Design review of a minibinder against a Bacteroidota acyltransferase

The binder covers the N-terminal helix of the target, a Bacteroidota acyltransferase, and the loop that follows it. This surface mixes hydrophobic side chains with positively charged ones. The target sequence, which may be one domain of the protein, is: MILNRLFRKIRTSIFLHGLKEKGKYISLFFPLTIEGKSNVSIGSNTGIGSYVHIWGGGGVKIGSNVLIAAHCCITSLGHNYHSSKIREGSMISKSVSIEDDVWLGYNVTVLPGVTIGKGSVIGAGSVVCSDIPPYSIAVGNPAKVIKRRIM

The starting design is a helical minibinder of 92 residues: GYGPEDAEAFVAKSLEEVAKDPTDANMNEIEKRLAEMTADMSLKQAQKVFMHLVAQAQKLDPDSPEFDLVGRLGGIVVIAMMKAKAEEAKNN

Here is the predicted structure of the unmutated complex.
Amino acid sequence: MILNRLFRKIRTSIFLHGLKEKGKYISLFFPLTIEGKSNVSIGSNTGIGSYVHIWGGGGVKIGSNVLIAAHCCITSLGHNYHSSKIREGSMISKSVSIEDDVWLGYNVTVLPGVTIGKGSVIGAGSVVCSDIPPYSIAVGNPAKVIKRRIM
Amino acid sequence: GYGPEDAEAFVAKSLEEVAKDPTDANMNEIEKRLAEMTADMSLKQAQKVFMHLVAQAQKLDPDSPEFDLVGRLGGIVVIAMMKAKAEEAKNN
């Protein structure tokens, strides 16, 4: 029992090695992928579900007390679609910020350059193409604010 | 260069320090220092440090900050062991 707890902490430690910044008590559910770890920060008490993909090359900051449910994709990278040939388009690299106390539902996609404000909830299956103000509930593709959280 | 005994002494000092200051910043600094100390260890040397960490963990309250630190440092040493094993394979 004590050795199992130790080895789970070791596995998490190995996986988080190379992050730009990390807090305490990060819970990871494997498998998951973080690319560009040196540009990714994860705050304390944050949980990341299985099959999450984080593309951190353009910067990804995940705050504290964040819950990211399974199958989410958070990407700071894309391609310029104004090129006449997609493969030849320049890289778009825009940081993503998921602020404190945010909850991403199952299978949410967060696109480059988006800030999801503190305390907001994103409904399962949503595609977040633009900033979400704090303490808001947003759903859909593209995600739209449907109400404010009662605080 | 650092040997396993240097790393073991650093771990002992670090456990005392974390009991008094269990911040993430302190633990992150301790991780960085141990990574530097173990970077060029042989596989056998790194394994000795790893077994020391396991032995320390068995003496600790699993809910303590010291146990959390030992888990973090175990990851650092496993990475050092993987590097050392790769270097041995490269030289064979």

Every structure and outcome here is a computer prediction of the interface, and none is a laboratory measurement. Each variant makes a replacement in the binder and is compared with the parent, the best design up to that point.

Asp68Ile is predicted to bind far worse. In the parent, Asp68 on the binder's fourth helix forms a salt bridge with the target's Lys9. Isoleucine cannot pair with that charge, which may be why the variant has no reliable placement on the target. Asp68 stays.

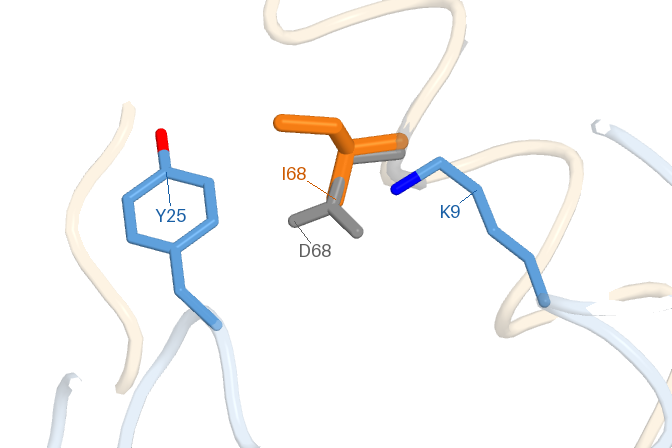
Asp68Ile laid onto the parent's pose near the target's Lys9 and Tyr25, with the old side chain gray, the new one orange and target residues blue. Only one of the repeated predictions is pictured each time, with dashes for its possible hydrogen bonds; some don't hold up in repeat predictions, and the text doesn't count them.

Val54Ile leaves predicted binding about the same. Valine, on the third helix, only grazes the target's Leu3 and Leu6, whereas isoleucine reaches its Phe7. Meanwhile the binder's Ile79 loses contact with the target's Ile14, so gain and loss may cancel. The parent is unchanged.

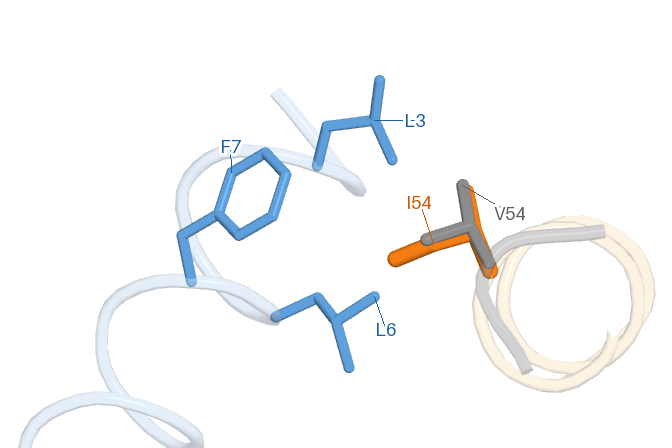
Val54Ile with the target's Leu3, Leu6 and Phe7.

With Pro65Asn, the design is predicted to bind better. Proline, early in the fourth helix, has no lasting contact with the target, but asparagine hydrogen-bonds to the target's Tyr25. The binder's Met27, Asp68 and Arg72 also gain contacts along the target loop from Gly23 to Tyr25, although its Asp24 stops resting against Lys24 there. A polar side chain at 65 seems to help seat the binder on this loop. This variant becomes the parent.

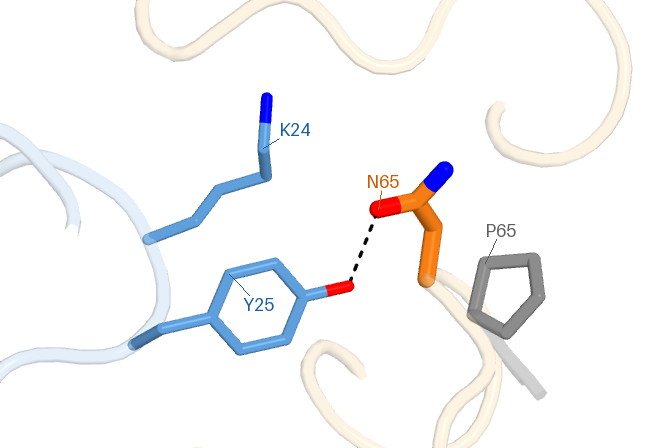
Pro65Asn with the target's Lys24 and Tyr25.

Ile79Thr is predicted to bind worse. Isoleucine, farther along the fourth helix, lies against the target's His17, while the smaller, more polar threonine merely brushes its Ile14. Lost nonpolar contact is the likely cost, and isoleucine is retained.

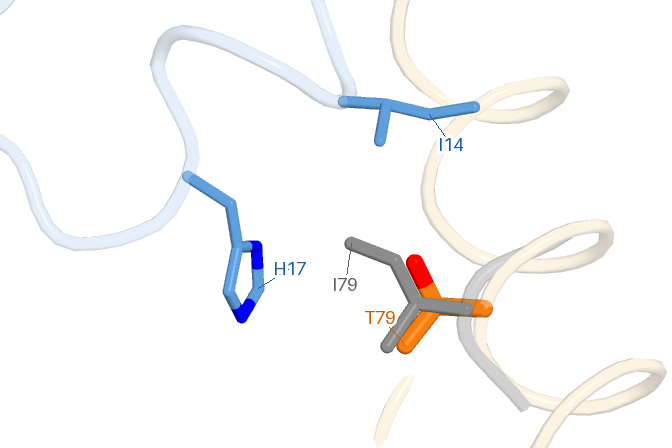
Ile79Thr with the target's Ile14 and His17.

Next door, Val78Ile makes no real difference to predicted binding. Both side chains sit against the target's Ile14, and the extra carbon finds no new partner. The parent keeps valine.

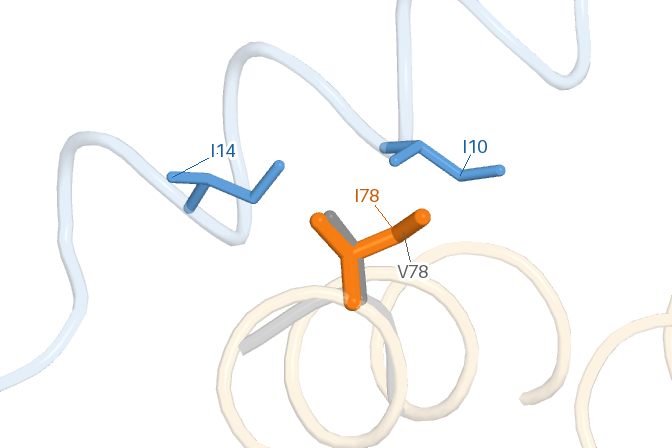
Val78Ile with the target's Ile10 and Ile14.

For Ile79Arg, the prediction is worse binding. Arginine preserves the contact with the target's His17 and adds a hydrogen bond to it, so the contacts alone do not explain the decline. Together with the threonine result, it suggests that this position prefers a hydrophobic side chain to a polar or charged one. Ile79 remains.

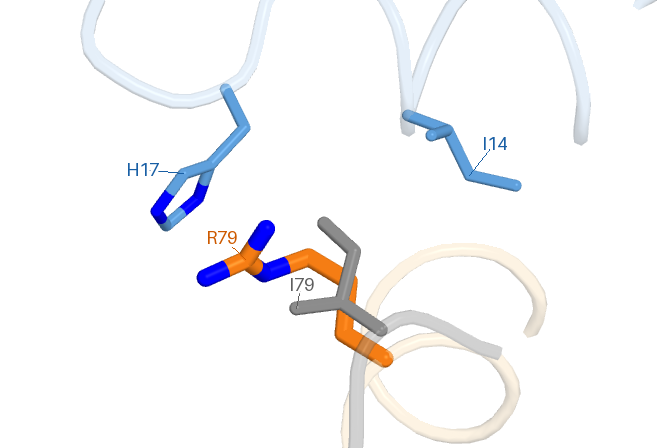
Ile79Arg with the target's Ile14 and His17.

Gly71Leu is expected to bind far worse. Glycine, in the middle of the fourth helix, lightly touches the target's Leu6, Lys9, Ile10 and Ser13, and with leucine no dependable binding arrangement emerges. The helices probably approach too closely here to admit a bulky side chain. The replacement is dropped.

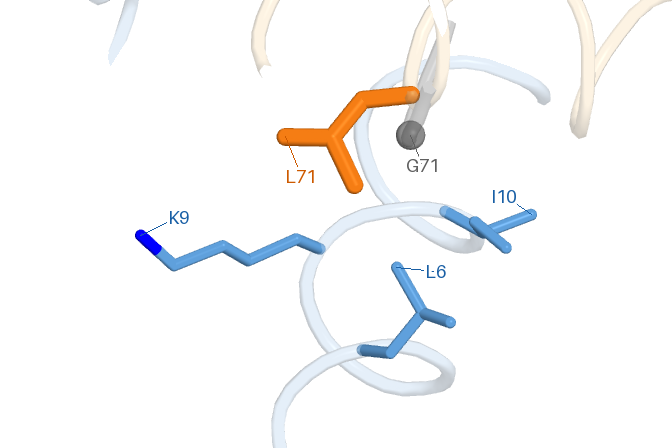
Gly71Leu with the target's Leu6, Lys9 and Ile10.

Arg72Tyr is predicted to bind about as well as the parent. Both residues hydrogen-bond through their backbone to the target's Ser13 and lean on its Lys24, but tyrosine trades a hydrogen bond to the target backbone at Gly23 for one at Tyr25. The binder's Asp24, Asn28 and Glu31 gain contacts with Lys24, while its Pro22 loses a hydrogen bond to that lysine and its Asp24 leaves Gly23. The loop contacts appear reshuffled without net benefit, and Arg72 stays.

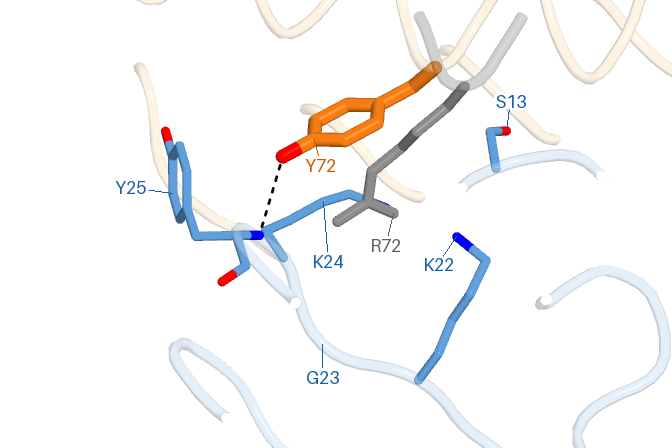
Arg72Tyr with the target's Ser13, Lys22, Gly23, Lys24 and Tyr25.

Gly75Leu gives far worse predicted binding. This glycine lies one helical turn beyond Gly71 and skims the target's Ile10, Ser13 and Ile14. With leucine, the binder cannot be placed with any confidence. The sparse contacts of both glycines probably reflect a close fit, with no empty pocket to fill. Gly75 is kept.

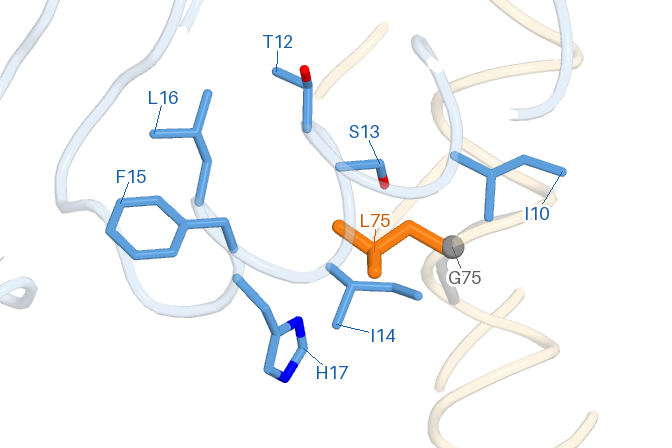
Gly75Leu laid onto the parent's pose, with the target's Ile10 and its stretch from Thr12 to His17.

Phe67Val is predicted to bind far worse. The phenylalanine ring on the fourth helix nestles among the target's Ile2, Arg5, Leu6 and Lys9, and valine reaches only Lys9. In the preceding binder loop, Pro62 also loses both its backbone hydrogen bond to the target's Arg5 and its packing there. The large ring appears to anchor this end of the interface, and it stays.

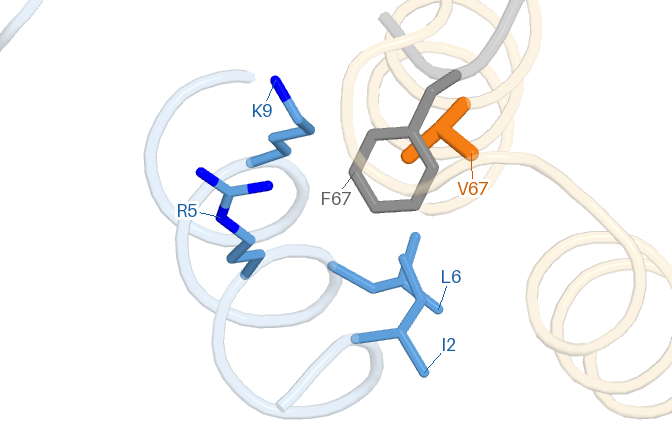
Phe67Val with the target's Ile2, Arg5, Leu6 and Lys9.

The Met27Phe variant is predicted to bind better. Old and new side chains on the second helix both rest against the target's Lys24, and a flat, rigid ring may support the lysine's carbon chain better than flexible methionine does. That reading is tentative, because the other changes look unhelpful: the binder's Arg72 moves near the like-charged target Lys22, and its Asp24 loses contact with the target's Gly23. Phe27 joins Asn65 in the parent.

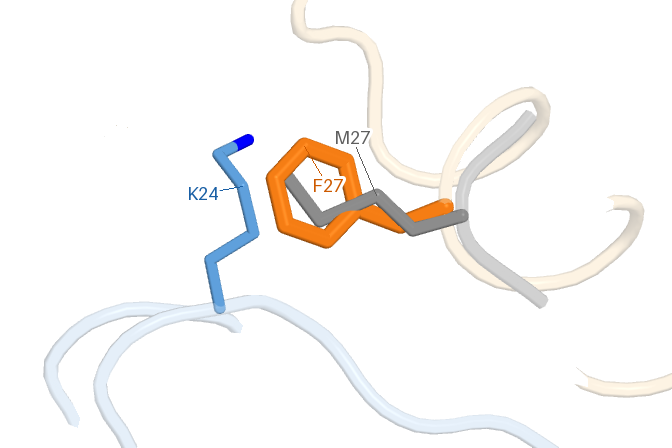
Met27Phe with the target's Lys24.

Glu66Gln has little effect on predicted binding. Neither side chain keeps a contact with the target, which fits the indifference to losing this charge. Glutamate is retained.

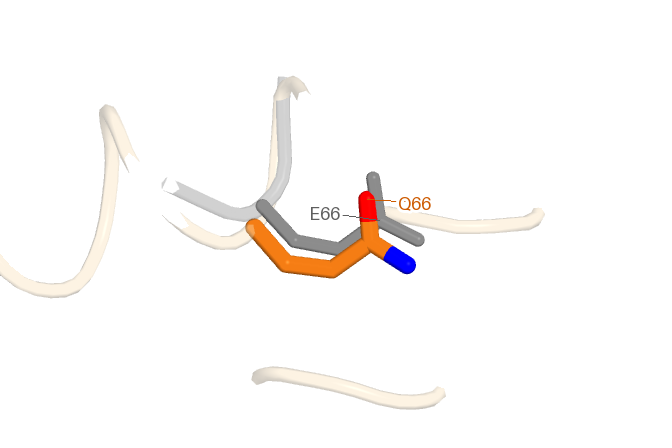
Glu66Gln, with no target residue close enough to be drawn.

With Gln58Met, predicted binding is essentially level. Methionine on the third helix settles against the target's Ile2 and Leu3, which glutamine only grazes. The added hydrophobic contact may count for little at the rim of the interface, and it is not carried forward.

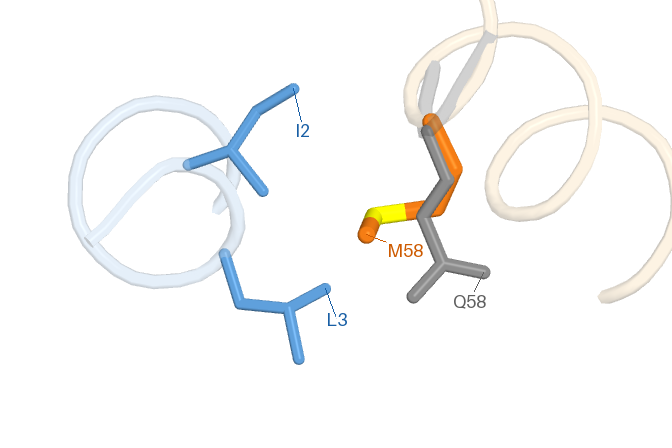
Gln58Met with the target's Ile2 and Leu3.

Glu31Lys is predicted to bind far worse. Glutamate on the second helix forms a salt bridge with the target's Lys22, and lysine puts a positive charge beside it instead. The binder's Asp24 gains contact with the target's Lys24 and its Arg72 moves away from Lys22, but neither shift appears to make up for turning attraction into repulsion. Glu31 stays.

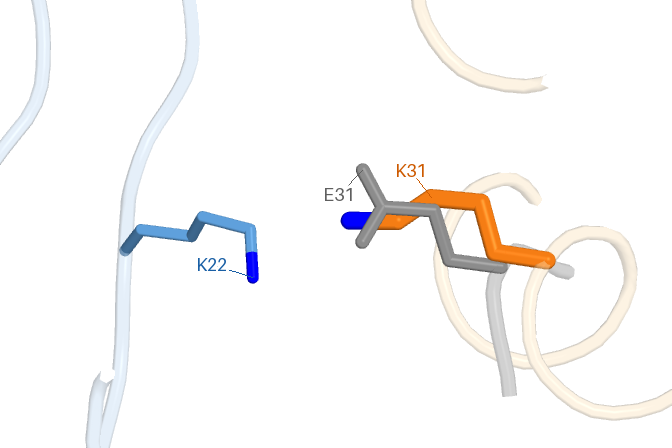
Glu31Lys with the target's Lys22.

Asp68Glu improves predicted binding. Glutamate keeps aspartate's salt bridge to the target's Lys9 and its contact with Tyr25, while also touching Lys24 and hydrogen-bonding to the Tyr25 backbone. In addition, the binder's Ser64 gains a backbone hydrogen bond to Tyr25, and its Arg72 now lies against the target's Lys22. Unlike isoleucine, glutamate preserves the charge, and its extra length seems to help it span the target's helix and loop. This variant becomes the parent.

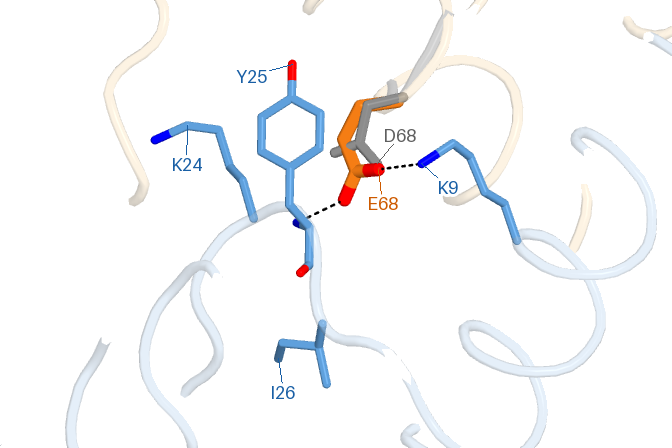
Asp68Glu with the target's Lys9, Lys24, Tyr25 and Ile26.

Asn65Asp is predicted to bind much as the parent does. Aspartate makes the same backbone and side-chain hydrogen bonds to the target's Tyr25, although the binder's Asp24 loses its salt bridge with the target's Lys24. Hydrogen bonding seems to matter more than charge at 65, and asparagine remains.

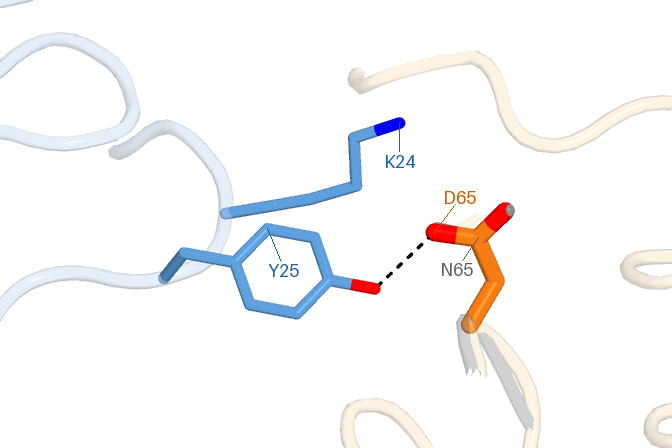
Asn65Asp with the target's Lys24 and Tyr25.

The best design overall is Met27Phe + Pro65Asn + Asp68Glu, which is predicted to bind far better than the starting design, with a confidently modelled interface. Its sequence is: GYGPEDAEAFVAKSLEEVAKDPTDANFNEIEKRLAEMTADMSLKQAQKVFMHLVAQAQKLDPDSNEFELVGRLGGIVVIAMMKAKAEEAKNN

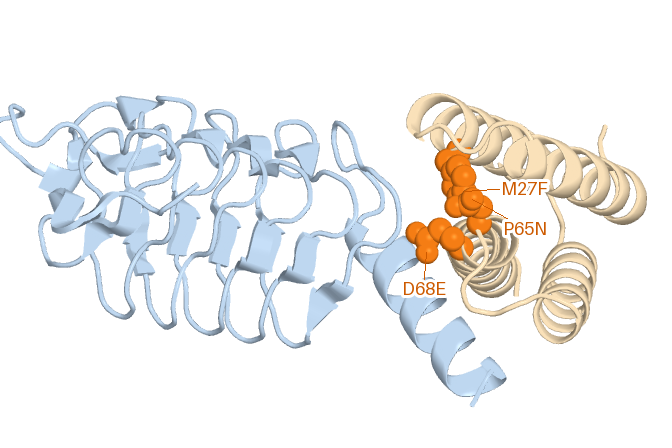
The whole final complex, with the target pale blue, the binder pale orange and the side chains that differ from the start shown as orange spheres.

Along the target's helix, the predictions favor a close hydrophobic fit: a large ring at binder position 67, glycines at 71 and 75, and nonpolar side chains at 78 and 79 facing the target's Ile14 and His17. They also favor acidic partners for the target's lysines, with Glu31 against Lys22 and glutamate in preference to aspartate at 68 against Lys9. The target's loop is where the predicted gains gather, with phenylalanine at binder position 27 against Lys24 and asparagine or aspartate at 65 bonded to Tyr25.

The predictions argue against bulk at 71 or 75, a small side chain at 67, a polar one at 79, loss of the acid at 68 and a positive charge at 31. The replacements tried at 54, 58, 66, 72 and 78 are tolerated but bring no predicted gain, even where they add contact.